Mutating a minibinder against the J domain of Helicobacter pylori DnaJ

The binder covered a largely helical surface on the J domain of the chaperone DnaJ from Helicobacter pylori. This surface ran from a cluster of basic side chains, past an exposed leucine, to a loop histidine and a nearby aspartate and arginine.

Target sequence: SYYEILEVEKHSNQETIKKSYRKLALKYHPDRNAGDKEAEEKFKLINEAYGVLSDEKKRALYDRYG

Starting minibinder, 80 residues: SKEMMRKLKKLAQLVKDTIEEIDGGEVEFDAVLKVFEGARKRSPKKLENLAVSIARTLLGPQFSKKDEKKLRKKARKILQ

Predicted starting complex, target first:
Amino acid sequence: SYYEILEVEKHSNQETIKKSYRKLALKYHPDRNAGDKEAEEKFKLINEAYGVLSDEKKRALYDRYG
Amino acid sequence: SKEMMRKLKKLAQLVKDTIEEIDGGEVEFDAVLKVFEGARKRSPKKLENLAVSIARTLLGPQFSKKDEKKLRKKARKILQ
């Protein structure tokens, strides 16, 4: 799930989601992980998850329909 | 070099301060520094672009064109 990707609980508030996103986005940033395909994939997934969970309307739809 | 490392630390602090000033969310200095350390051999212009890229990534639409111009000016001063 997107919650698992961002390492947060399903009921987490936006502050908690943002804090975890920032930690992970810096950890898996391409300039820290040059040539690491697994890190590149994780970075993409982290950005996808945040794109949904950071927007309250998109988050509500995700929670309903998965 | 020790001088380059000093500049990278100043860039990381600048980016951290910029992000926290704009939206108040905490950003860890060491995490930002490690991104710059991975890019330490890049030109000053590429390091300036990286500072902007990090801020854009973490702030999204809150990072205005005016914010970008201010960050670039401060980064160029550190890198000269």

At the outset, binder Asp23 and Glu26 formed salt bridges with the basic cluster, while Ala31, Val32 and Leu58 gathered around target Leu26. Further along, binder Val35 lay against target His29 and Arg32, and binder Arg42 paired with target Asp31. All structures and changes in binding were computed, with nothing measured at the bench. Each design was made by mutating the best binder so far, called the reference.

1. Asparagine in place of both Val27 and Arg42 was predicted to weaken binding. The valine had rested against target Arg22 and the arginine had formed a salt bridge with target Asp31, but the asparagines only grazed these partners. Either loss could have been responsible, and the starting design remained the reference.

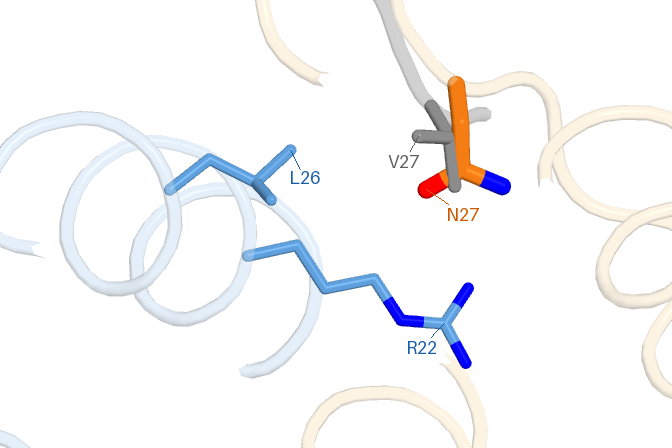
Asparagine in place of Val27 near target Arg22 and Leu26, with the old side chain gray, the new one orange and target residues blue. These views use one predicted model apiece and draw its polar contacts as dashes; only those that persist from model to model count as bonds in the text.

2. Histidine in place of Asp23, with tyrosine in place of Leu59, was predicted to be severely damaging. Salt bridges to target Lys18 and Arg22 gave way to hydrogen bonds, and position 59 lost its faint contact with that arginine. A mostly neutral histidine was probably a poor substitute for a carboxylate between two positive charges, although the tyrosine may have contributed.

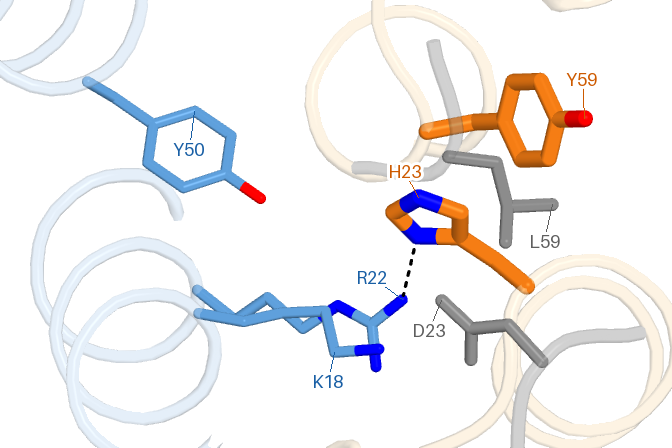
Histidine in place of Asp23 and tyrosine in place of Leu59, with target Lys18, Arg22 and Tyr50.

3. Valine in place of Ile19, aspartate in place of Glu26 and lysine in place of Arg42 were together predicted to strengthen binding. Lys42 kept the salt bridge to target Asp31, against which binder Ala39 now settled. Position 19 still only brushed target Arg22, and Asp26 gave up the salt bridge to target Lys19, suggesting that this pair was dispensable. No single mutation could be credited, and all three entered the new reference.

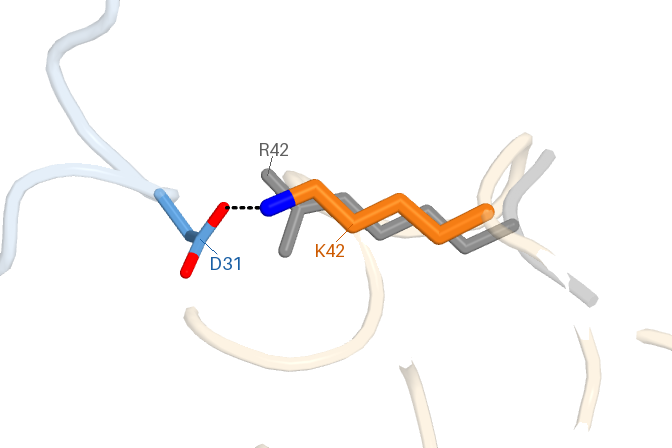
Lysine in place of Arg42, beside target Asp31.

4. With isoleucine in place of Val35 and valine in place of Leu58, binding was predicted to weaken. Both positions kept their partners: target Leu26, His29 and Arg32 for the first, and target Arg22 and Leu26 for the second. Binder Val27 gained contact with target Leu26, while binder Ala39 left target Asp31. The fit may have changed subtly, but the contacts offered no clear explanation.

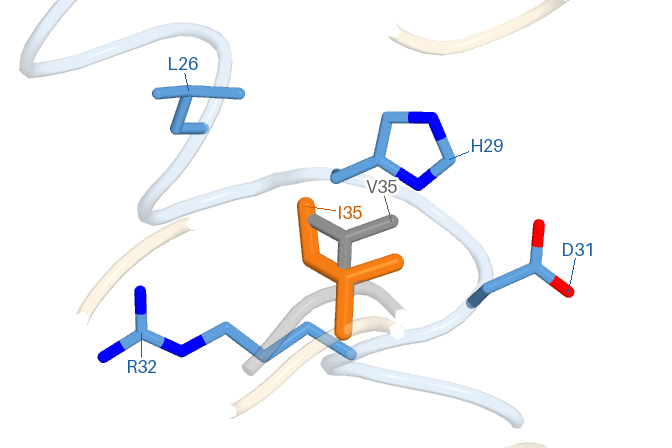
Isoleucine in place of Val35, among target Leu26, His29, Asp31 and Arg32.

5. Methionine in place of Lys34, phenylalanine in place of Leu50 and proline in place of Leu59 were predicted to weaken binding greatly. Methionine removed a positive charge near target Arg32 but also most of the contact, while Phe50 stayed against target Asp31. Despite new contacts at the basic cluster, binder Ala31, Val35 and Ala39 each lost a partner. The second helix seemed less well seated, and proline may also have distorted the third.

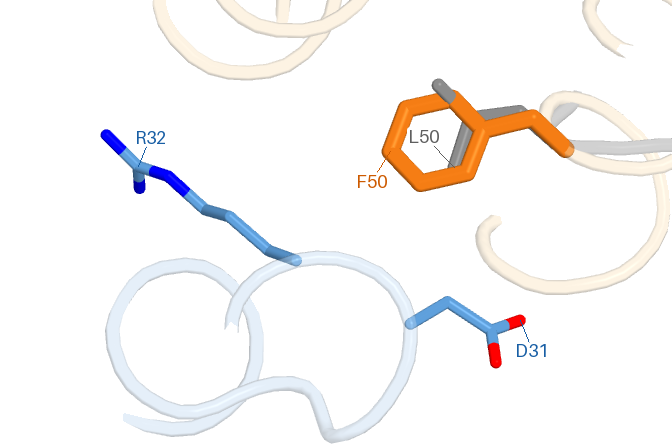
Phenylalanine in place of Leu50 near target Asp31 and Arg32, with the old binder laid onto the new pose.

6. Serine in place of Lys42 and tyrosine in place of Leu50 were predicted to be very damaging. Tyr50 still lay against target Asp31, but that aspartate lost both its salt bridge and its contact with binder Ala39. New packing by binder Val35 and Thr57 apparently could not make up for leaving the acid unpaired.

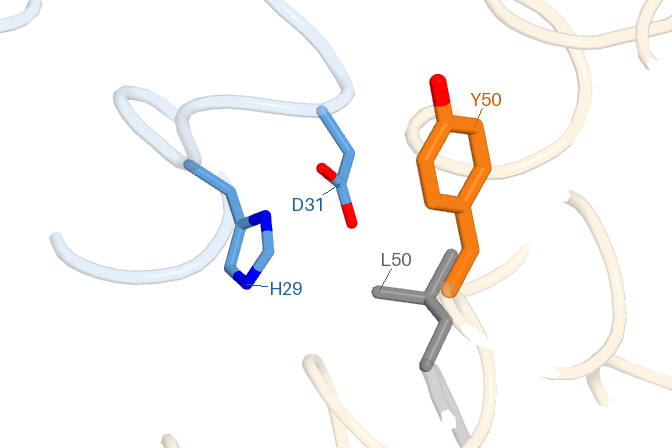
Tyrosine in place of Leu50, with target His29 and Asp31.

7. A design with tyrosine in place of Val27 and phenylalanine in place of Ala31 was predicted to weaken binding sharply. In the reference, Ala31 sat against target Leu26, and Val27 skimmed target Arg22 and Leu26. The variant could not be placed reliably, so its contacts were unknown. Two aromatic rings may have been too much for a space that had held small side chains.

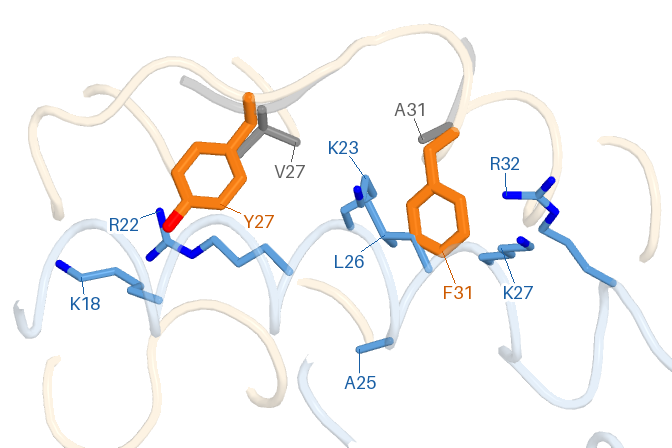
Phenylalanine in place of Ala31 and tyrosine in place of Val27, laid onto the earlier pose near target Arg22, Leu26 and their neighbours.

8. Phenylalanine in place of Leu50, valine in place of Ile54 and glutamine in place of Leu58 were predicted to be highly damaging. Phe50 and Val54 both met target His29, and Gln58 added a hydrogen bond to the backbone of target Arg22. However, binder Ala31, Lys34 and Val35 lost their packing against target Leu26, Arg32 and His29, respectively. The third helix appeared to gain contacts at the expense of the second.

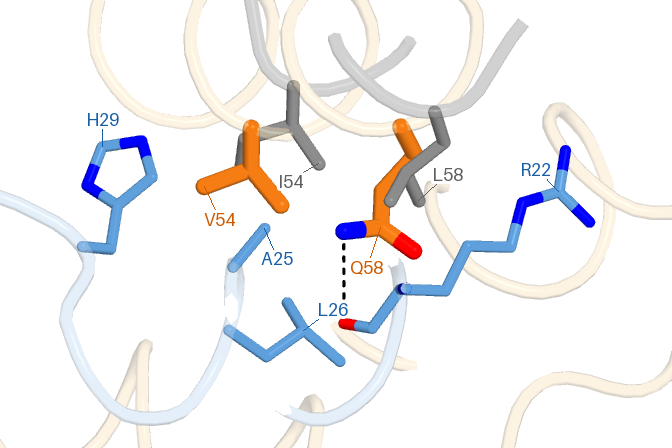
Glutamine in place of Leu58 and valine in place of Ile54, with target Arg22, Ala25, Leu26 and His29.

9. Tryptophan in place of Val27, combined with tyrosine in place of Leu50, was predicted to weaken binding greatly. The valine had lightly touched target Arg22 and Leu26, and the leucine had leaned on target Asp31. No dependable arrangement of the new complex emerged, so crowding by the larger rings was only a plausible guess.

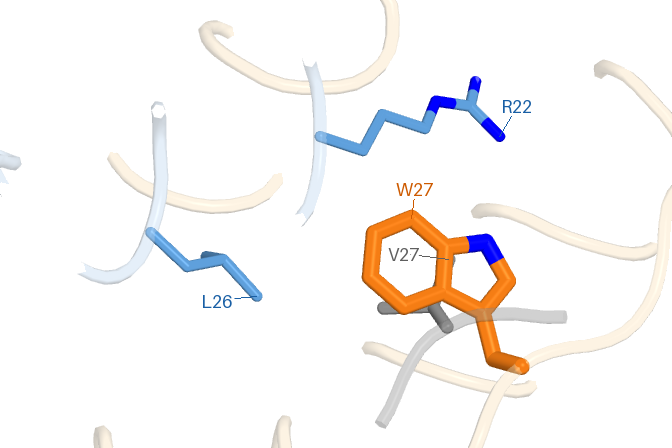
Tryptophan in place of Val27, near target Arg22 and Leu26.

10. Arginine in place of Lys41 and leucine in place of Ala55 were predicted to be advantageous. Neither position made lasting contact with the target before or after, although binder Val27 now packed against target Arg22. The contacts did not really explain the gain, which may have arisen within the binder's own fold. Both mutations were carried forward.

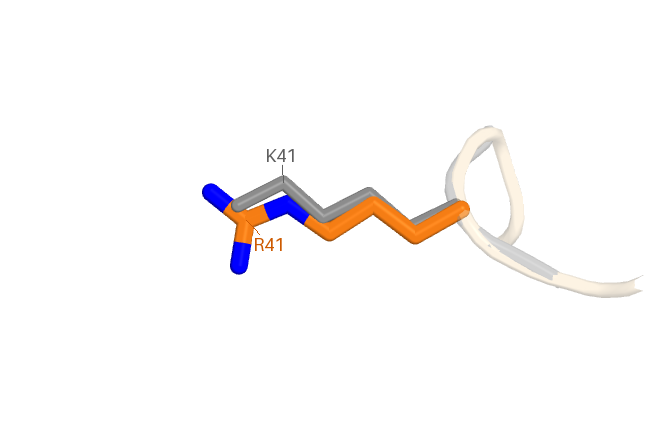
Arginine in place of Lys41, with no target residue close enough to be drawn.

11. Arginine in place of Leu50, methionine in place of Ile54 and tyrosine in place of Leu58 were predicted to be severely damaging. The original side chains had formed an aliphatic strip facing target Asp31, His29, Leu26 and Arg22. The variant's position was too uncertain to assign contacts, leaving no evidence that the new arginine paired with the aspartate.

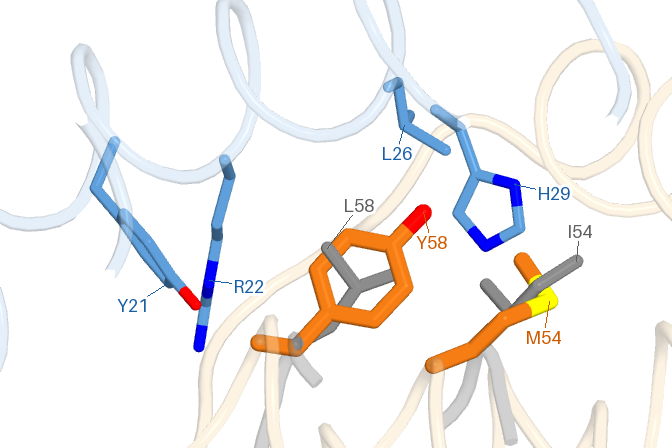
Tyrosine in place of Leu58 and methionine in place of Ile54, with target Tyr21, Arg22, Leu26 and His29.

12. Binding was predicted to weaken sharply with serine in place of Ala39, arginine in place of Ile54 and isoleucine in place of Leu58. Ser39 lost touch with target Asp31, Arg54 packed against target Leu26 and His29 and hydrogen-bonded to the latter, and Ile58 kept the leucine's contacts. The binder shifted, however, taking its Ala31 and Val32 off target Leu26 and its Val27 off target Arg22. The lost packing probably outweighed the new polar contacts.

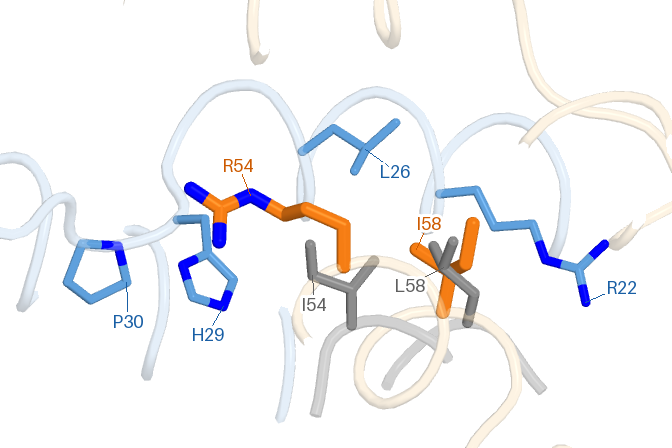
Isoleucine in place of Leu58 and arginine in place of Ile54, with target Arg22, Leu26, His29 and Pro30.

13. Methionine in place of Thr57 was predicted to strengthen binding. Threonine had packed only against target Tyr21, whereas methionine reached target Tyr21, Ala25, Leu26, His29 and Phe43. Its long, flexible, nonpolar side chain presumably filled a largely hydrophobic patch that threonine could not span. Although binder Leu50 eased away from target Asp31, this lone mutation gave a net gain and was kept in the new reference.

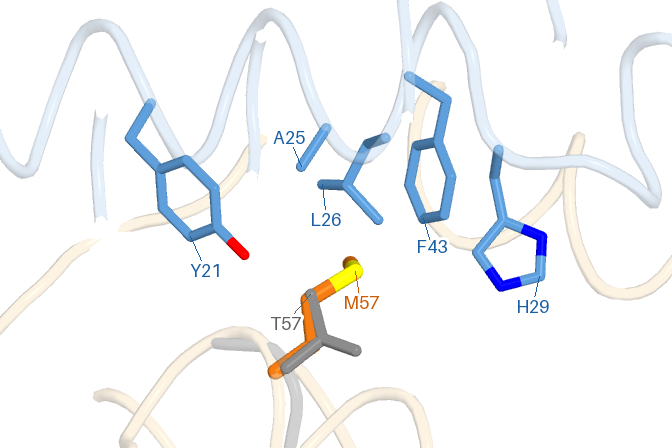
Methionine in place of Thr57, among target Tyr21, Ala25, Leu26, His29 and Phe43.

14. Aspartate in place of Lys34 and tyrosine in place of Leu50 were predicted to be highly damaging. Locally the chemistry looked attractive: Asp34 replaced a like-charge encounter with a salt bridge to target Arg32, and Tyr50 hydrogen-bonded to target Asp31. Yet binder Lys42 and Ala39 lost their hold on that same target aspartate, and binder Met57 left target Leu26. The tyrosine may have displaced more useful partners.

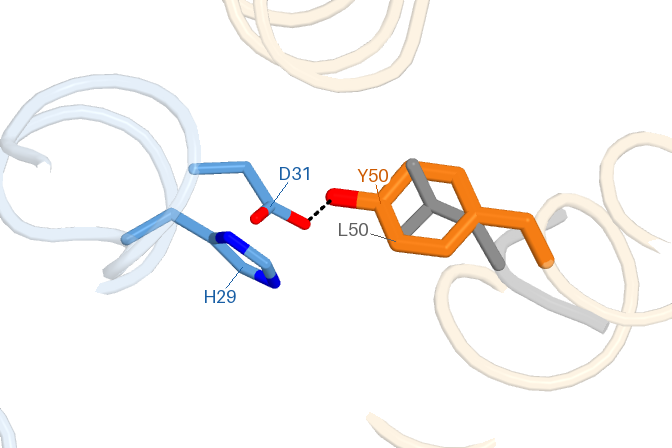
Tyrosine in place of Leu50, beside target His29 and Asp31.

15. Histidine in place of Val35, with glutamine in place of Leu59, was predicted to weaken binding greatly. His35 kept the valine's contacts, added packing against target Leu26 and hydrogen-bonded to its backbone, while position 59 remained marginal. Binder Ala39 and Lys42 again parted from target Asp31, perhaps because the larger ring nudged that end of the second helix away.

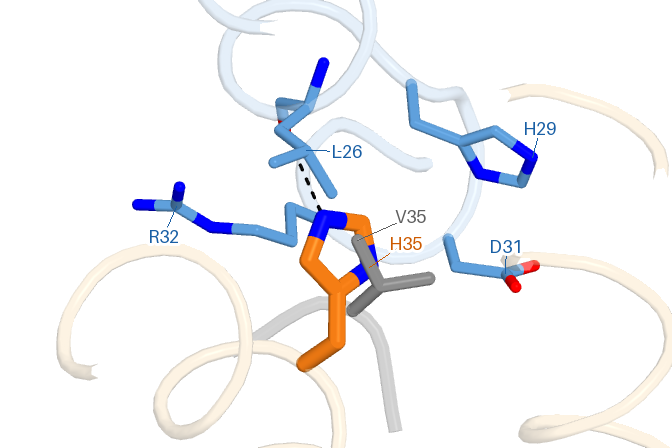
Histidine in place of Val35, with target Leu26, His29, Asp31 and Arg32.

16. Threonine in place of Val19, asparagine in place of Lys42 and tryptophan in place of Leu58 were predicted to be very damaging. Position 19 still only grazed target Arg22, but Asn42 could not maintain the salt bridge to target Asp31. Trp58 kept the leucine's partners, while target Leu26 gained binder Val35 and lost binder Val32 and Met57. Both the missing charge and the added bulk may have mattered.

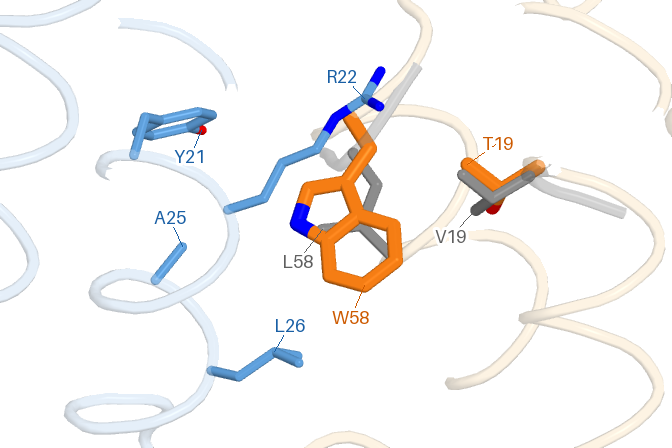
Tryptophan in place of Leu58 and threonine in place of Val19, with target Tyr21, Arg22, Ala25 and Leu26.

Design 13 was the best overall and was predicted to bind far more strongly than the starting binder. It carried Val19, Asp26, Arg41, Lys42, Leu55 and Met57, and its interface was modelled with confidence.

Final sequence: SKEMMRKLKKLAQLVKDTVEEIDGGDVEFDAVLKVFEGARRKSPKKLENLAVSILRMLLGPQFSKKDEKKLRKKARKILQ

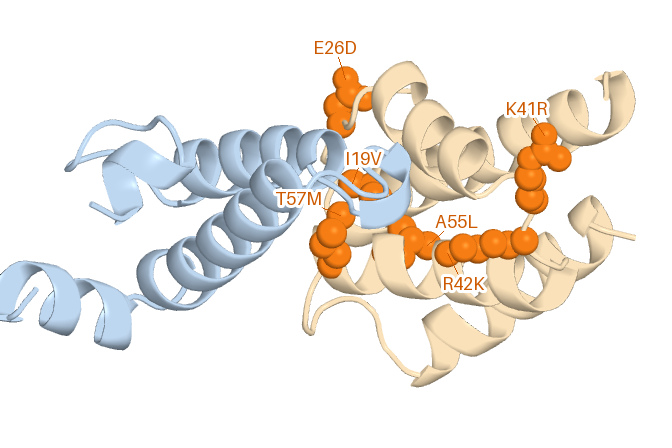
The whole final complex, with the target pale blue, the binder pale orange and side chains that differ from the start as orange spheres.

The predictions favored a nonpolar centre held between two charged anchors: an acid at binder position 23 for target Lys18 and Arg22, and a base at position 42 for target Asp31. Between them, they favored compact side chains at binder positions 27, 31, 32, 35 and 39, and leucine at 58 against target Arg22 and Leu26. The clearest single preference was methionine at 57, reaching the patch around target Tyr21 and Phe43.

What to avoid was less certain, because those mutations came in combinations. The predictions disfavored designs with a neutralized anchor, aromatic rings at binder positions 27, 31, 35 or 50, or replacements for binder Leu58 or Leu59. They also favored preserving the packing around target Leu26 and the pairing with target Asp31 over adding hydrogen bonds or salt bridges at their expense.